# Minibinder substitutions against the thioesterase FadM

The target is the long-chain acyl-CoA thioesterase FadM from Bacillota.

Target sequence: MEASLEIIVRSTEIDVNGHVNNAKYLEYLEWGREEWYEQAQLPYDKFLEMNIQTVTVNINVNYRKECLQNDRLTITTRPEKIGRTSYVLKQEIHNQRGELVADALVTSVAMDSKERTSRPVPNELAALFS

Starting binder: SYNFNFNLAEYLGNADLPDPLAQGKGVNIDKLEAGFEKAHRIFETRFEAGELSEKELIDFMRFKVLYAQLLAQ

Structure prediction before any mutation:
């Protein structure tokens, strides 16, 4: 399944050059992944109940266009690839003109929070990669 | 355009973190945290020595976001 999150760039997110600051794109991408988990019915509280935590171990982001205050950004997130204990999400950010401003591949490892070790990707999460 | 790539395995040695695509060996969270801490120290040492290029300064800022996300868990 694919999820989307729409945001509007605020004045506090702009650097001295009038563009979205460099670190903010990673926050937008993180918010997009949180939305994907929510729509997949795997909110943070459910992961807590299951003693599961996810850790980002690789991220590759291409920044293609600058963003300005009041731009309307759509962050999309979808399953890309899955392994035994890891999975990859594909993310894109488009502006209100439909232009691709960023894209990313994000690799995470499923961790057992009590044993503090990697574990197989839980079935509820793995089912989303069909 | 600009590319940012961070791979934790580069900071742990090849034996300690499985290739994400290959699903490799199991890993514990202490090793993941140590990898992030090592990466942070490398960036910080080079920053203090004035050795980071403009791109690498931006990469350091982006890395700090990832590290903060781990520490918040």
């Amino acid at each position: 399944m694919e999820a989307s999150l729409e945001i509007i760039v605020r004045s506090t997110e702009i650097d001295v050059n009038g563009h979205v600051n460099n670190a903010k794109y990673l926050e937008y991408l993180e918010w997009g992944r949180e939305e994907w988990y929510e729509q997949a019915q795997l909110p943070y509280d459910k992961f807590l109940e299951m003693n599961i935590q996810t850790v980002t171990v690789n991220i590759n982001v291409n920044y293609r266009k600058e963003c300005l205050q009041n731009d309307r950004l759509t962050i999309t997130t979808r399953p890309e690839k899955i392994g035994r204990t890891s999975y990859v999400l594909k993310q894109e950010i488009h502006n209100q003109r439909g232009e691709l401003v960023a894209d990313a591949l994000v690799t995470s490892v499923a961790m057992d929070s009590k044993e503090r070790t990697s574990r197989p990707v839980p079935n509820e999460l793995a089912a989303l990669f069909s | 355009s600009y590319n940012f790539n961070f791979n934790l395995a580069e900071y742990l040695g090849n034996a300690d973190l499985p290739d994400p695509l290959a699903q490799g060996k199991g890993v514990n969270i202490d090793k993941l945290e140590a990898g992030f801490e090592k990466a942070h120290r490398i960036f910080e040492t080079r920053f203090e020595a004035g050795e980071l290029s403009e791109k690498e300064l931006i990469d350091f800022m982006r890395f700090k976001v990832l590290y903060a996300q781990l520490l918040a868990q």

All structures and binding effects here are computed, not measured.

## Step 1: p.Phe6Asn

Q: Does p.Phe6Asn compromise binding relative to the starting binder?

A: Yes, predicted binding is far worse. Phe6, in the binder's first strand, pairs backbone to backbone with target Ile59, and the variant has no reliable bound pose. Asparagine offers the same backbone, so that bond alone cannot explain the loss. The ring may help support the strand.

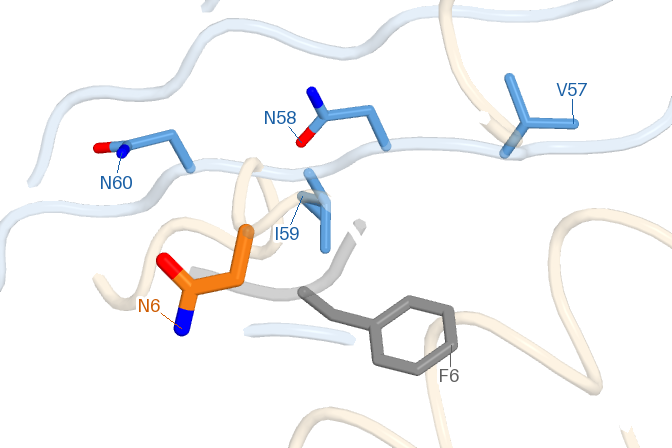
Binder p.Phe6Asn overlaid on the earlier pose, with the old side chain gray, the new one orange and target Val57 to Asn60 blue. Each close-up shows one of several predicted models, with close polar atoms joined by dashes; the discussion ignores those that don't recur across predictions.

## Step 2: p.Phe6Leu + p.Leu21Tyr

Q: Is it true, as my colleague thinks, that p.Phe6Leu + p.Leu21Tyr binds more poorly than the start?

A: Yes, the prediction agrees with your colleague. Binder Phe6 pairs with target Ile59, while Leu21, in the binder's second helix, has no stable target contact. The variant cannot be placed with confidence, and neither substitution can be blamed alone.

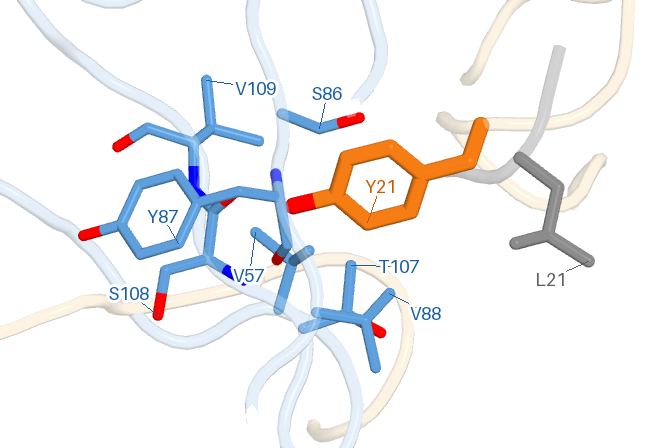
Binder p.Leu21Tyr overlaid on the earlier pose, near target Ser86, Thr107 and Val109.

## Step 3: p.Leu8Arg

Q: Does p.Leu8Arg hurt binding?

A: Yes, it is predicted to hurt. Leu8, in the binder's first helix, rests against target Val57 and shares a backbone hydrogen bond with it. Arginine yields no dependable pose, plausibly because a long, charged side chain suits this nonpolar spot poorly.

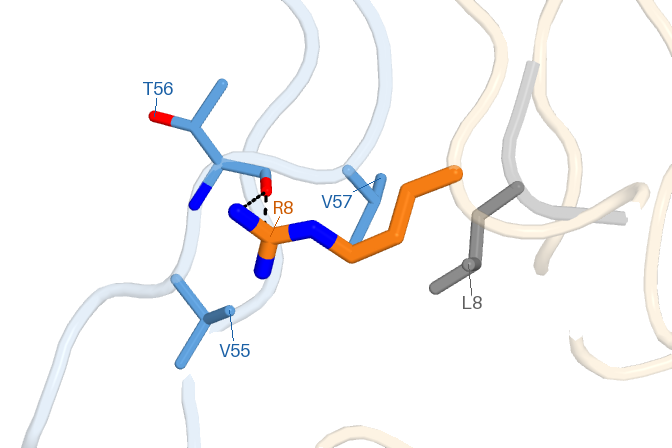
Binder p.Leu8Arg beside target Val55, Thr56 and Val57.

## Step 4: p.Leu8Lys + p.Ile29Gln

Q: I would appreciate your view: does p.Leu8Lys + p.Ile29Gln make the binder stick better?

A: No, modelled binding is far worse. Binder Leu8 covers target Val57, and Ile29, in the binder's third helix, lies against target Met111 and Arg116. No trustworthy pose remains. Making both nonpolar side chains polar probably costs packing, though their shares are unknown.

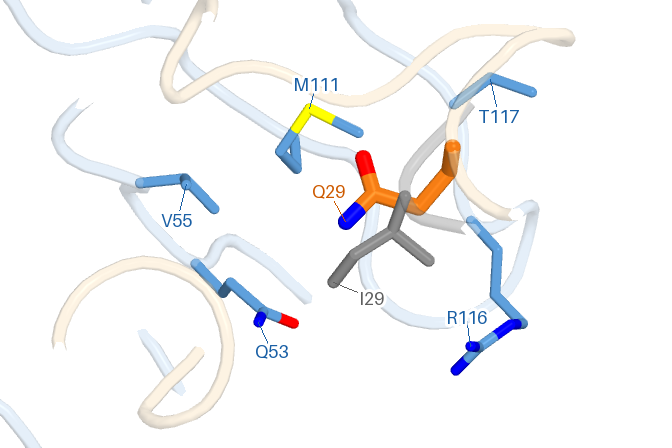
Binder p.Ile29Gln overlaid on the earlier pose, near target Val55, Met111 and Arg116.

## Step 5: p.Leu8Phe + p.Gln69Glu

Q: Does p.Leu8Phe + p.Gln69Glu compromise binding?

A: Yes, computed binding falls. Gln69, in the binder's fourth helix, hydrogen-bonds to target Glu30, which a glutamate might repel. Phenylalanine might also crowd target Val57. The variant's pose is too uncertain to settle either idea.

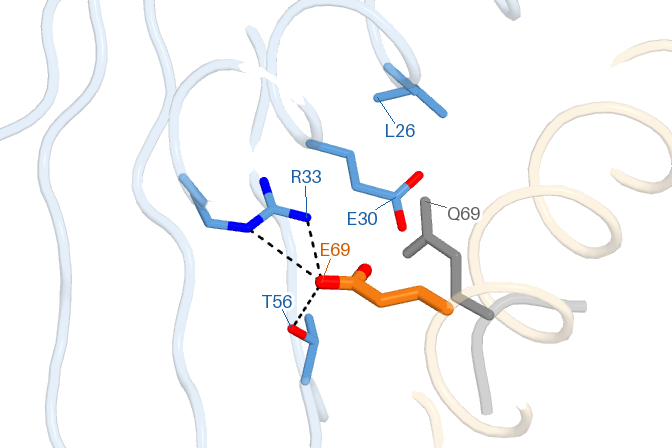
Binder p.Gln69Glu near target Leu26, Glu30 and Arg33.

## Step 6: p.Phe4Val

Q: My colleague expects p.Phe4Val to bind more poorly than the start. Do you agree?

A: Yes, it is predicted to bind less well, so the start remains the best design so far. Phe4, on the binder's strand, leans on target Ile59 and pairs with the backbone of target Val61. Valine gives no convincing pose and may be too short to fill that space.

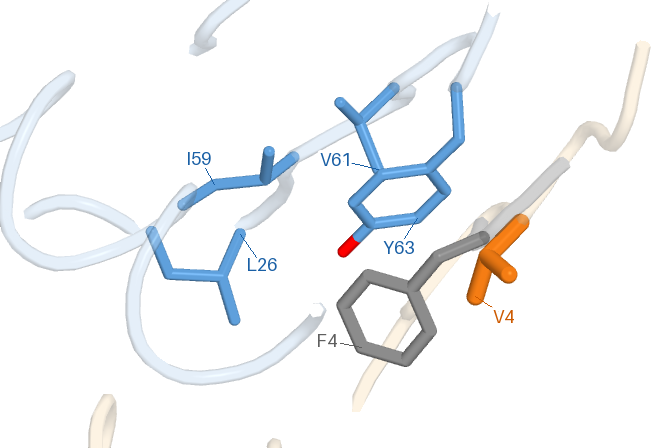
Binder p.Phe4Val among target Leu26, Ile59, Val61 and Tyr63.

## Step 7: p.Arg62Ile

Q: Does p.Arg62Ile hurt binding?

A: No, it greatly helps predicted binding and is carried forward. Arg62, in the binder's fourth helix, contacts target Asn22, Leu26 and Tyr63, hydrogen-bonding to Asn22 and Tyr63. Isoleucine gives up those bonds, keeps the packing and adds target Ala23. Binder Gln69 gains a bond to the backbone of target Leu26, although binder Asn28, Ile58 and Val65 lose contacts. A shorter, uncharged side chain seems to fit this partly nonpolar patch better.

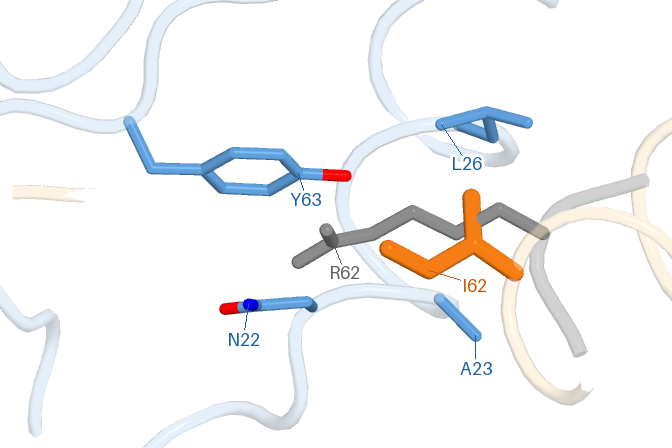
Binder p.Arg62Ile with target Asn22, Ala23, Leu26 and Tyr63.

## Step 8: p.Asn7Glu + p.Gln69Tyr

Q: In your view, does p.Asn7Glu + p.Gln69Tyr improve on the best design so far?

A: No, it is predicted to bind far worse. Asn7, on the binder's strand, touches target Asn58, and binder Gln69 hydrogen-bonds to target Leu26 and Glu30. The variant lacks a reliable pose. The added charge, the bulky ring or both could be responsible.

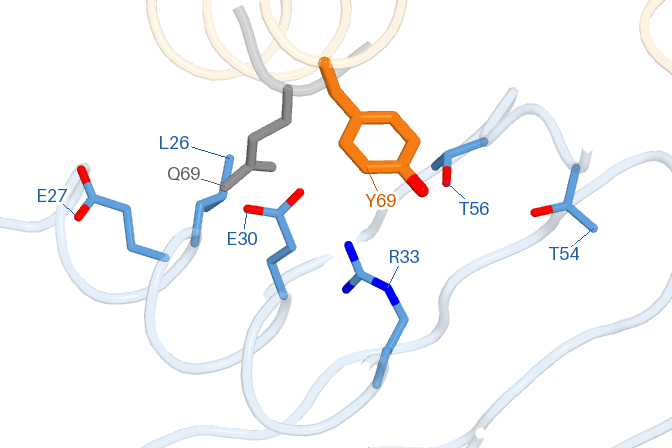
Binder p.Gln69Tyr overlaid on the earlier pose, near target Leu26, Glu30 and Arg33.

## Step 9: p.Ser1Phe

Q: Does p.Ser1Phe compromise binding relative to the best design so far?

A: No, predicted binding roughly matches it, and the substitution is not kept. Ser1, at the tip of the binder's strand, only grazes target Tyr63. Phenylalanine lies against target Asn62 and Arg64, and binder Ile58 regains target Asn22, yet these additions bring no clear benefit.

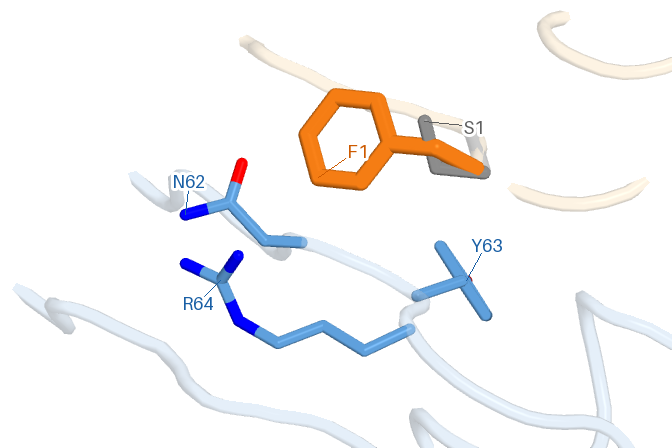
Binder p.Ser1Phe beside target Asn62, Tyr63 and Arg64.

## Step 10: p.Ile62Asn

Q: Is my colleague correct that p.Ile62Asn weakens binding?

A: No, it is predicted to bind more strongly, and it is kept. Binder Ile62 packs against target Asn22, Ala23, Leu26 and Tyr63. Asparagine still rests on Leu26 but hydrogen-bonds to Tyr63 and the Ala23 backbone. Binder Phe4 and Val65 now reach target Leu26, and binder Ile58 meets target Asn22. Asparagine may combine isoleucine's compactness with hydrogen bonding, without arginine's length and charge.

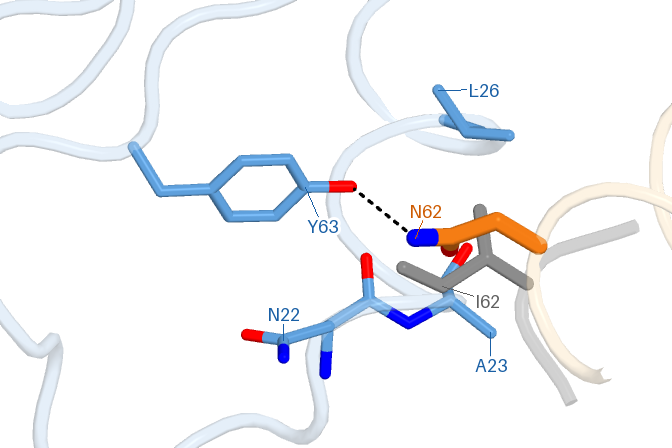
Binder p.Ile62Asn with target Asn22, Ala23, Leu26 and Tyr63.

## Step 11: p.Phe6Ser + p.Asn7Thr

Q: Does p.Phe6Ser + p.Asn7Thr hurt binding?

A: Yes, modelled binding suffers badly. Binder Phe6 and Asn7 run alongside target Ile59 and Asn58, and their replacements leave the pose unresolved. Losing the ring is a plausible cause, given step 1, but threonine may contribute.

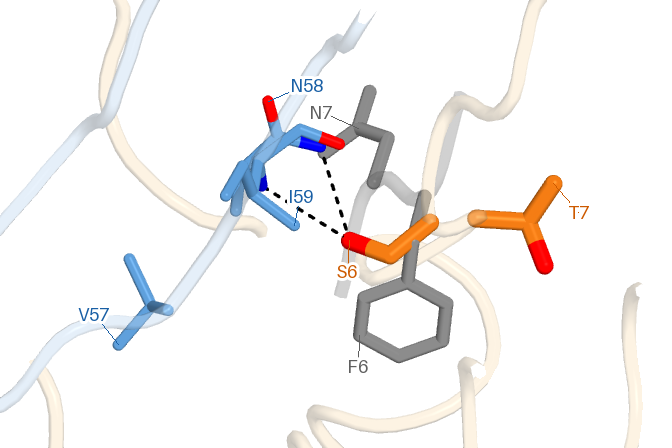
Binder p.Phe6Ser + p.Asn7Thr along target Val57, Asn58 and Ile59.

## Step 12: p.Val27Tyr

Q: I am comparing designs: does p.Val27Tyr make the binder stick better?

A: No, predicted binding stays roughly where it was, so valine remains. Val27, in a binder loop, holds target Ser118 through its backbone. Tyrosine preserves this and reaches target Val109, while binder Pro20 meets target Thr107. The backbone may matter more here than the side chain.

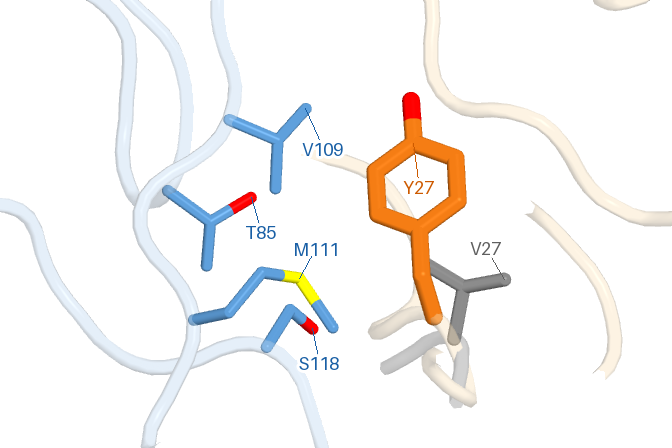
Binder p.Val27Tyr near target Val109, Met111 and Ser118.

## Step 13: p.Val27Leu

Q: Does p.Val27Leu compromise binding?

A: No, computed binding is comparable, and valine again stays. Leucine retains the backbone pairing with target Ser118, loses the other bond to it and touches target Val109. The backbone of binder Gln23 also bonds to target Arg84. Gains and losses may simply balance.

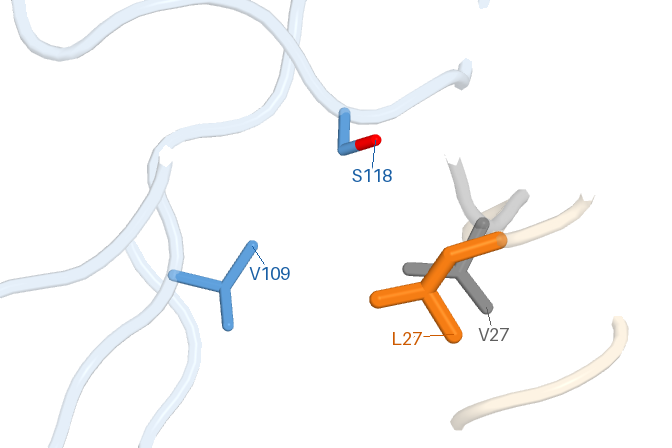
Binder p.Val27Leu with target Val109 and Ser118.

## Step 14: p.Leu21Asp + p.Asn28Thr

Q: My colleague suspects that p.Leu21Asp + p.Asn28Thr binds more poorly. What is your opinion?

A: It is predicted to bind more strongly, and both substitutions are kept. Binder Leu21 only brushes target Ser86, whereas aspartate forms a salt bridge with target Lys81. At binder loop position 28, both residues merely skim target Met111, Arg116 and Thr117. The charge pairing is a tempting explanation, but neither substitution is tested alone.

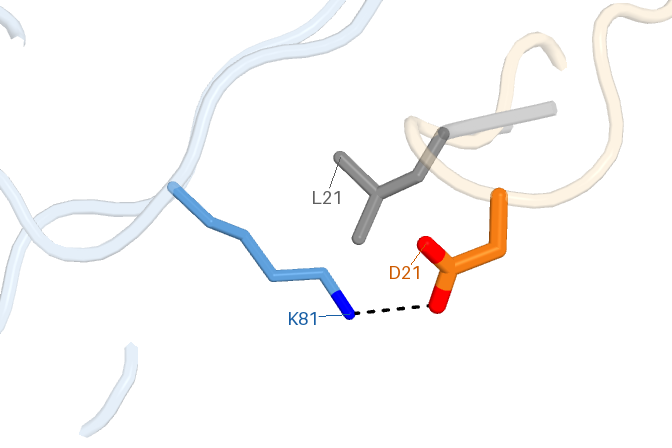
Binder p.Leu21Asp with target Lys81, the old binder overlaid on the new pose.

## Step 15: p.Gly24Phe + p.Ile29Trp

Q: Does p.Gly24Phe + p.Ile29Trp hurt binding?

A: No, the pair helps predicted binding and is carried forward. Gly24, in the binder's second helix, scarcely reaches target Arg84, while phenylalanine covers target Val57 and Val109. Tryptophan keeps isoleucine's contacts with target Met111 and Arg116 and adds target Gln53 and Val55. Together the rings probably bury more nonpolar surface.

Nearby contacts shift too. Binder Asp21 trades its salt bridge for contact with target Gly83 and a bond to the backbone of target Arg84. Binder Pro20 gains target Thr107, and binder Pro18 leaves target Val109.

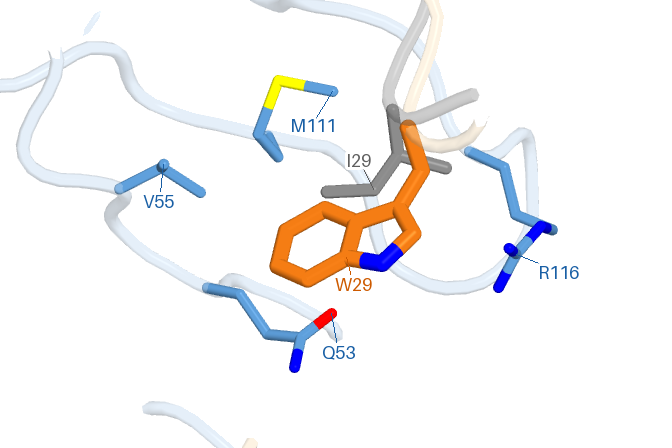
Binder p.Ile29Trp among target Gln53, Val55, Met111 and Arg116.

## Step 16: p.Tyr2Phe + p.Asn5Lys

Q: Would you say p.Tyr2Phe + p.Asn5Lys makes the binder stick better?

A: No, modelled binding hardly moves, and neither is kept. On the binder's strand, Phe2 retains tyrosine's contacts with target Tyr63 and adds target Asn22. Binder Lys5 still touches target Asn60 but loses asparagine's hydrogen bond, and binder Phe4 gains target Tyr63. The intact backbone pairing may explain this tolerance.

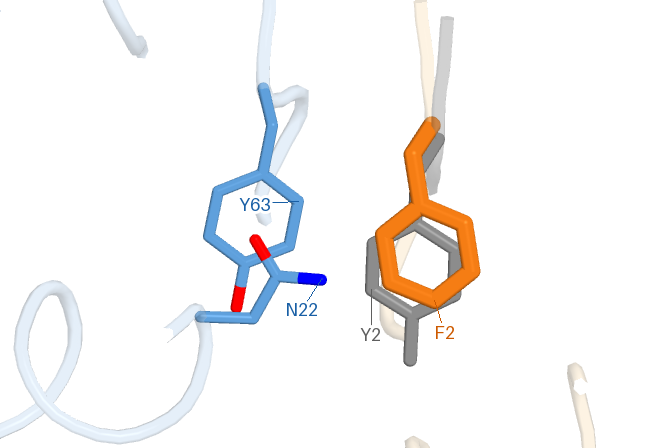
Binder p.Tyr2Phe with target Asn22 and Tyr63.

## Step 17: p.Phe24His

Q: Does p.Phe24His compromise binding relative to the best design so far?

A: Yes, predicted binding weakens, so phenylalanine stays. Histidine leaves target Val57 and Val109 and only grazes target Arg84. Binder Pro20 and Asp21 also lose the contacts gained in step 15. A smaller, more polar ring is probably a poorer partner for these valines.

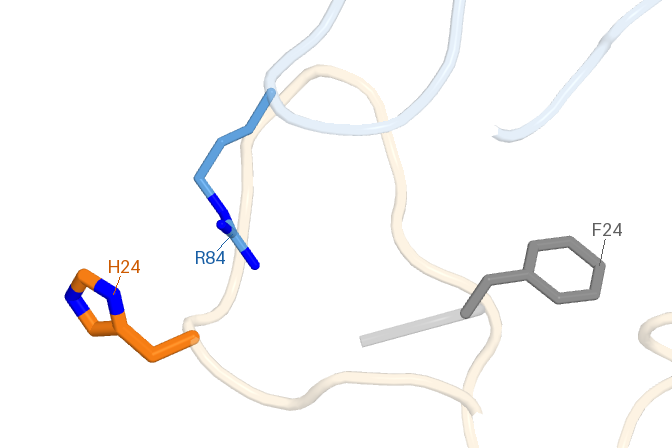
Binder p.Phe24His with target Arg84, the old binder overlaid on the new pose.

## Step 18: p.Asn3Ala

Q: Is it true, as my colleague thinks, that p.Asn3Ala binds more poorly?

A: No, predicted binding is comparable, and asparagine is retained. Asn3, on the binder's strand, hydrogen-bonds to target Asn60, Asn62 and the Val61 backbone, while alanine makes only glancing contact. Those bonds seem to add little, perhaps because water can replace them.

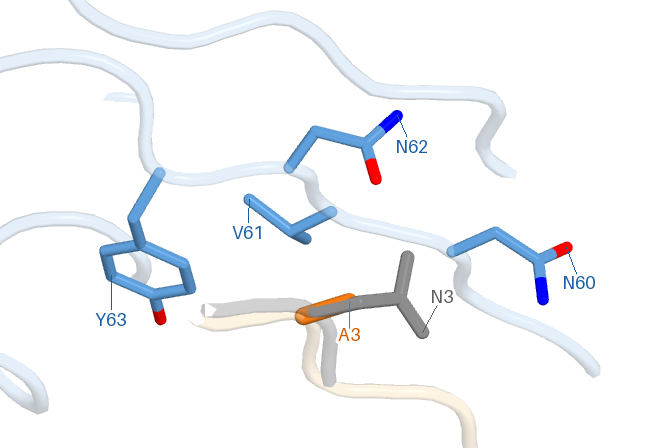
Binder p.Asn3Ala beside target Asn60 to Tyr63.

## The resulting design

The best design overall comes from step 15 and carries p.Leu21Asp + p.Gly24Phe + p.Asn28Thr + p.Ile29Trp + p.Arg62Asn. It is predicted to bind far better than the start, with a confidently modelled interface.

Final binder: SYNFNFNLAEYLGNADLPDPDAQFKGVTWDKLEAGFEKAHRIFETRFEAGELSEKELIDFMNFKVLYAQLLAQ

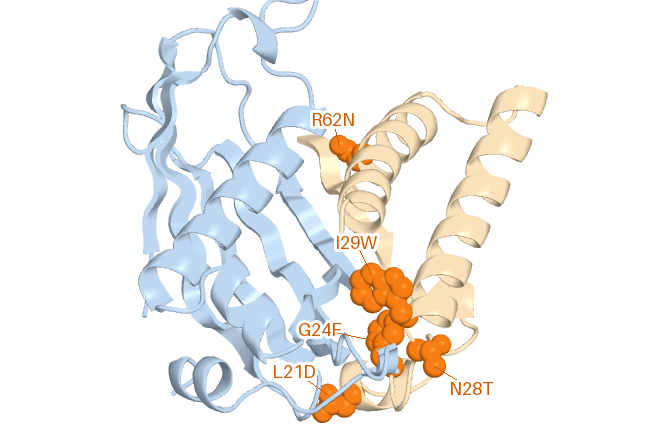
The final complex, with the target pale blue, the binder pale orange and side chains that differ from the start as orange spheres.

## What FadM wants from a binder

The predictions favor a binder whose residues 2, 4, 6 and 8 pair backbone to backbone with target Tyr63, Val61, Ile59 and Val57. They favor keeping binder Phe4, Phe6 and Leu8, since every variant replacing one fares worse. Binder positions 1, 2, 3 and 5 tolerate the substitutions tried, as does position 27, whose backbone holds target Ser118.

Against target Ala23, Leu26 and Tyr63, binder position 62 does best with a compact, neutral hydrogen-bonding side chain: asparagine ranks above isoleucine, and isoleucine far above arginine. Over target Val57 and Val109, binder position 24 prefers nonpolar phenylalanine to histidine.

Other preferences rest only on paired substitutions. These are a large binder Trp29 against target Val55 and Met111, binder Asp21 hydrogen-bonding to target Arg84, Thr85 and Ser86 in the final model, and neutral binder Gln69 facing target Glu30.

On the binder, the predictions argue against shrinking the rings at 4 and 6, placing a positive charge at 8 or 62, and, less certainly, putting a polar residue at 29 or an acidic or bulky one at 69.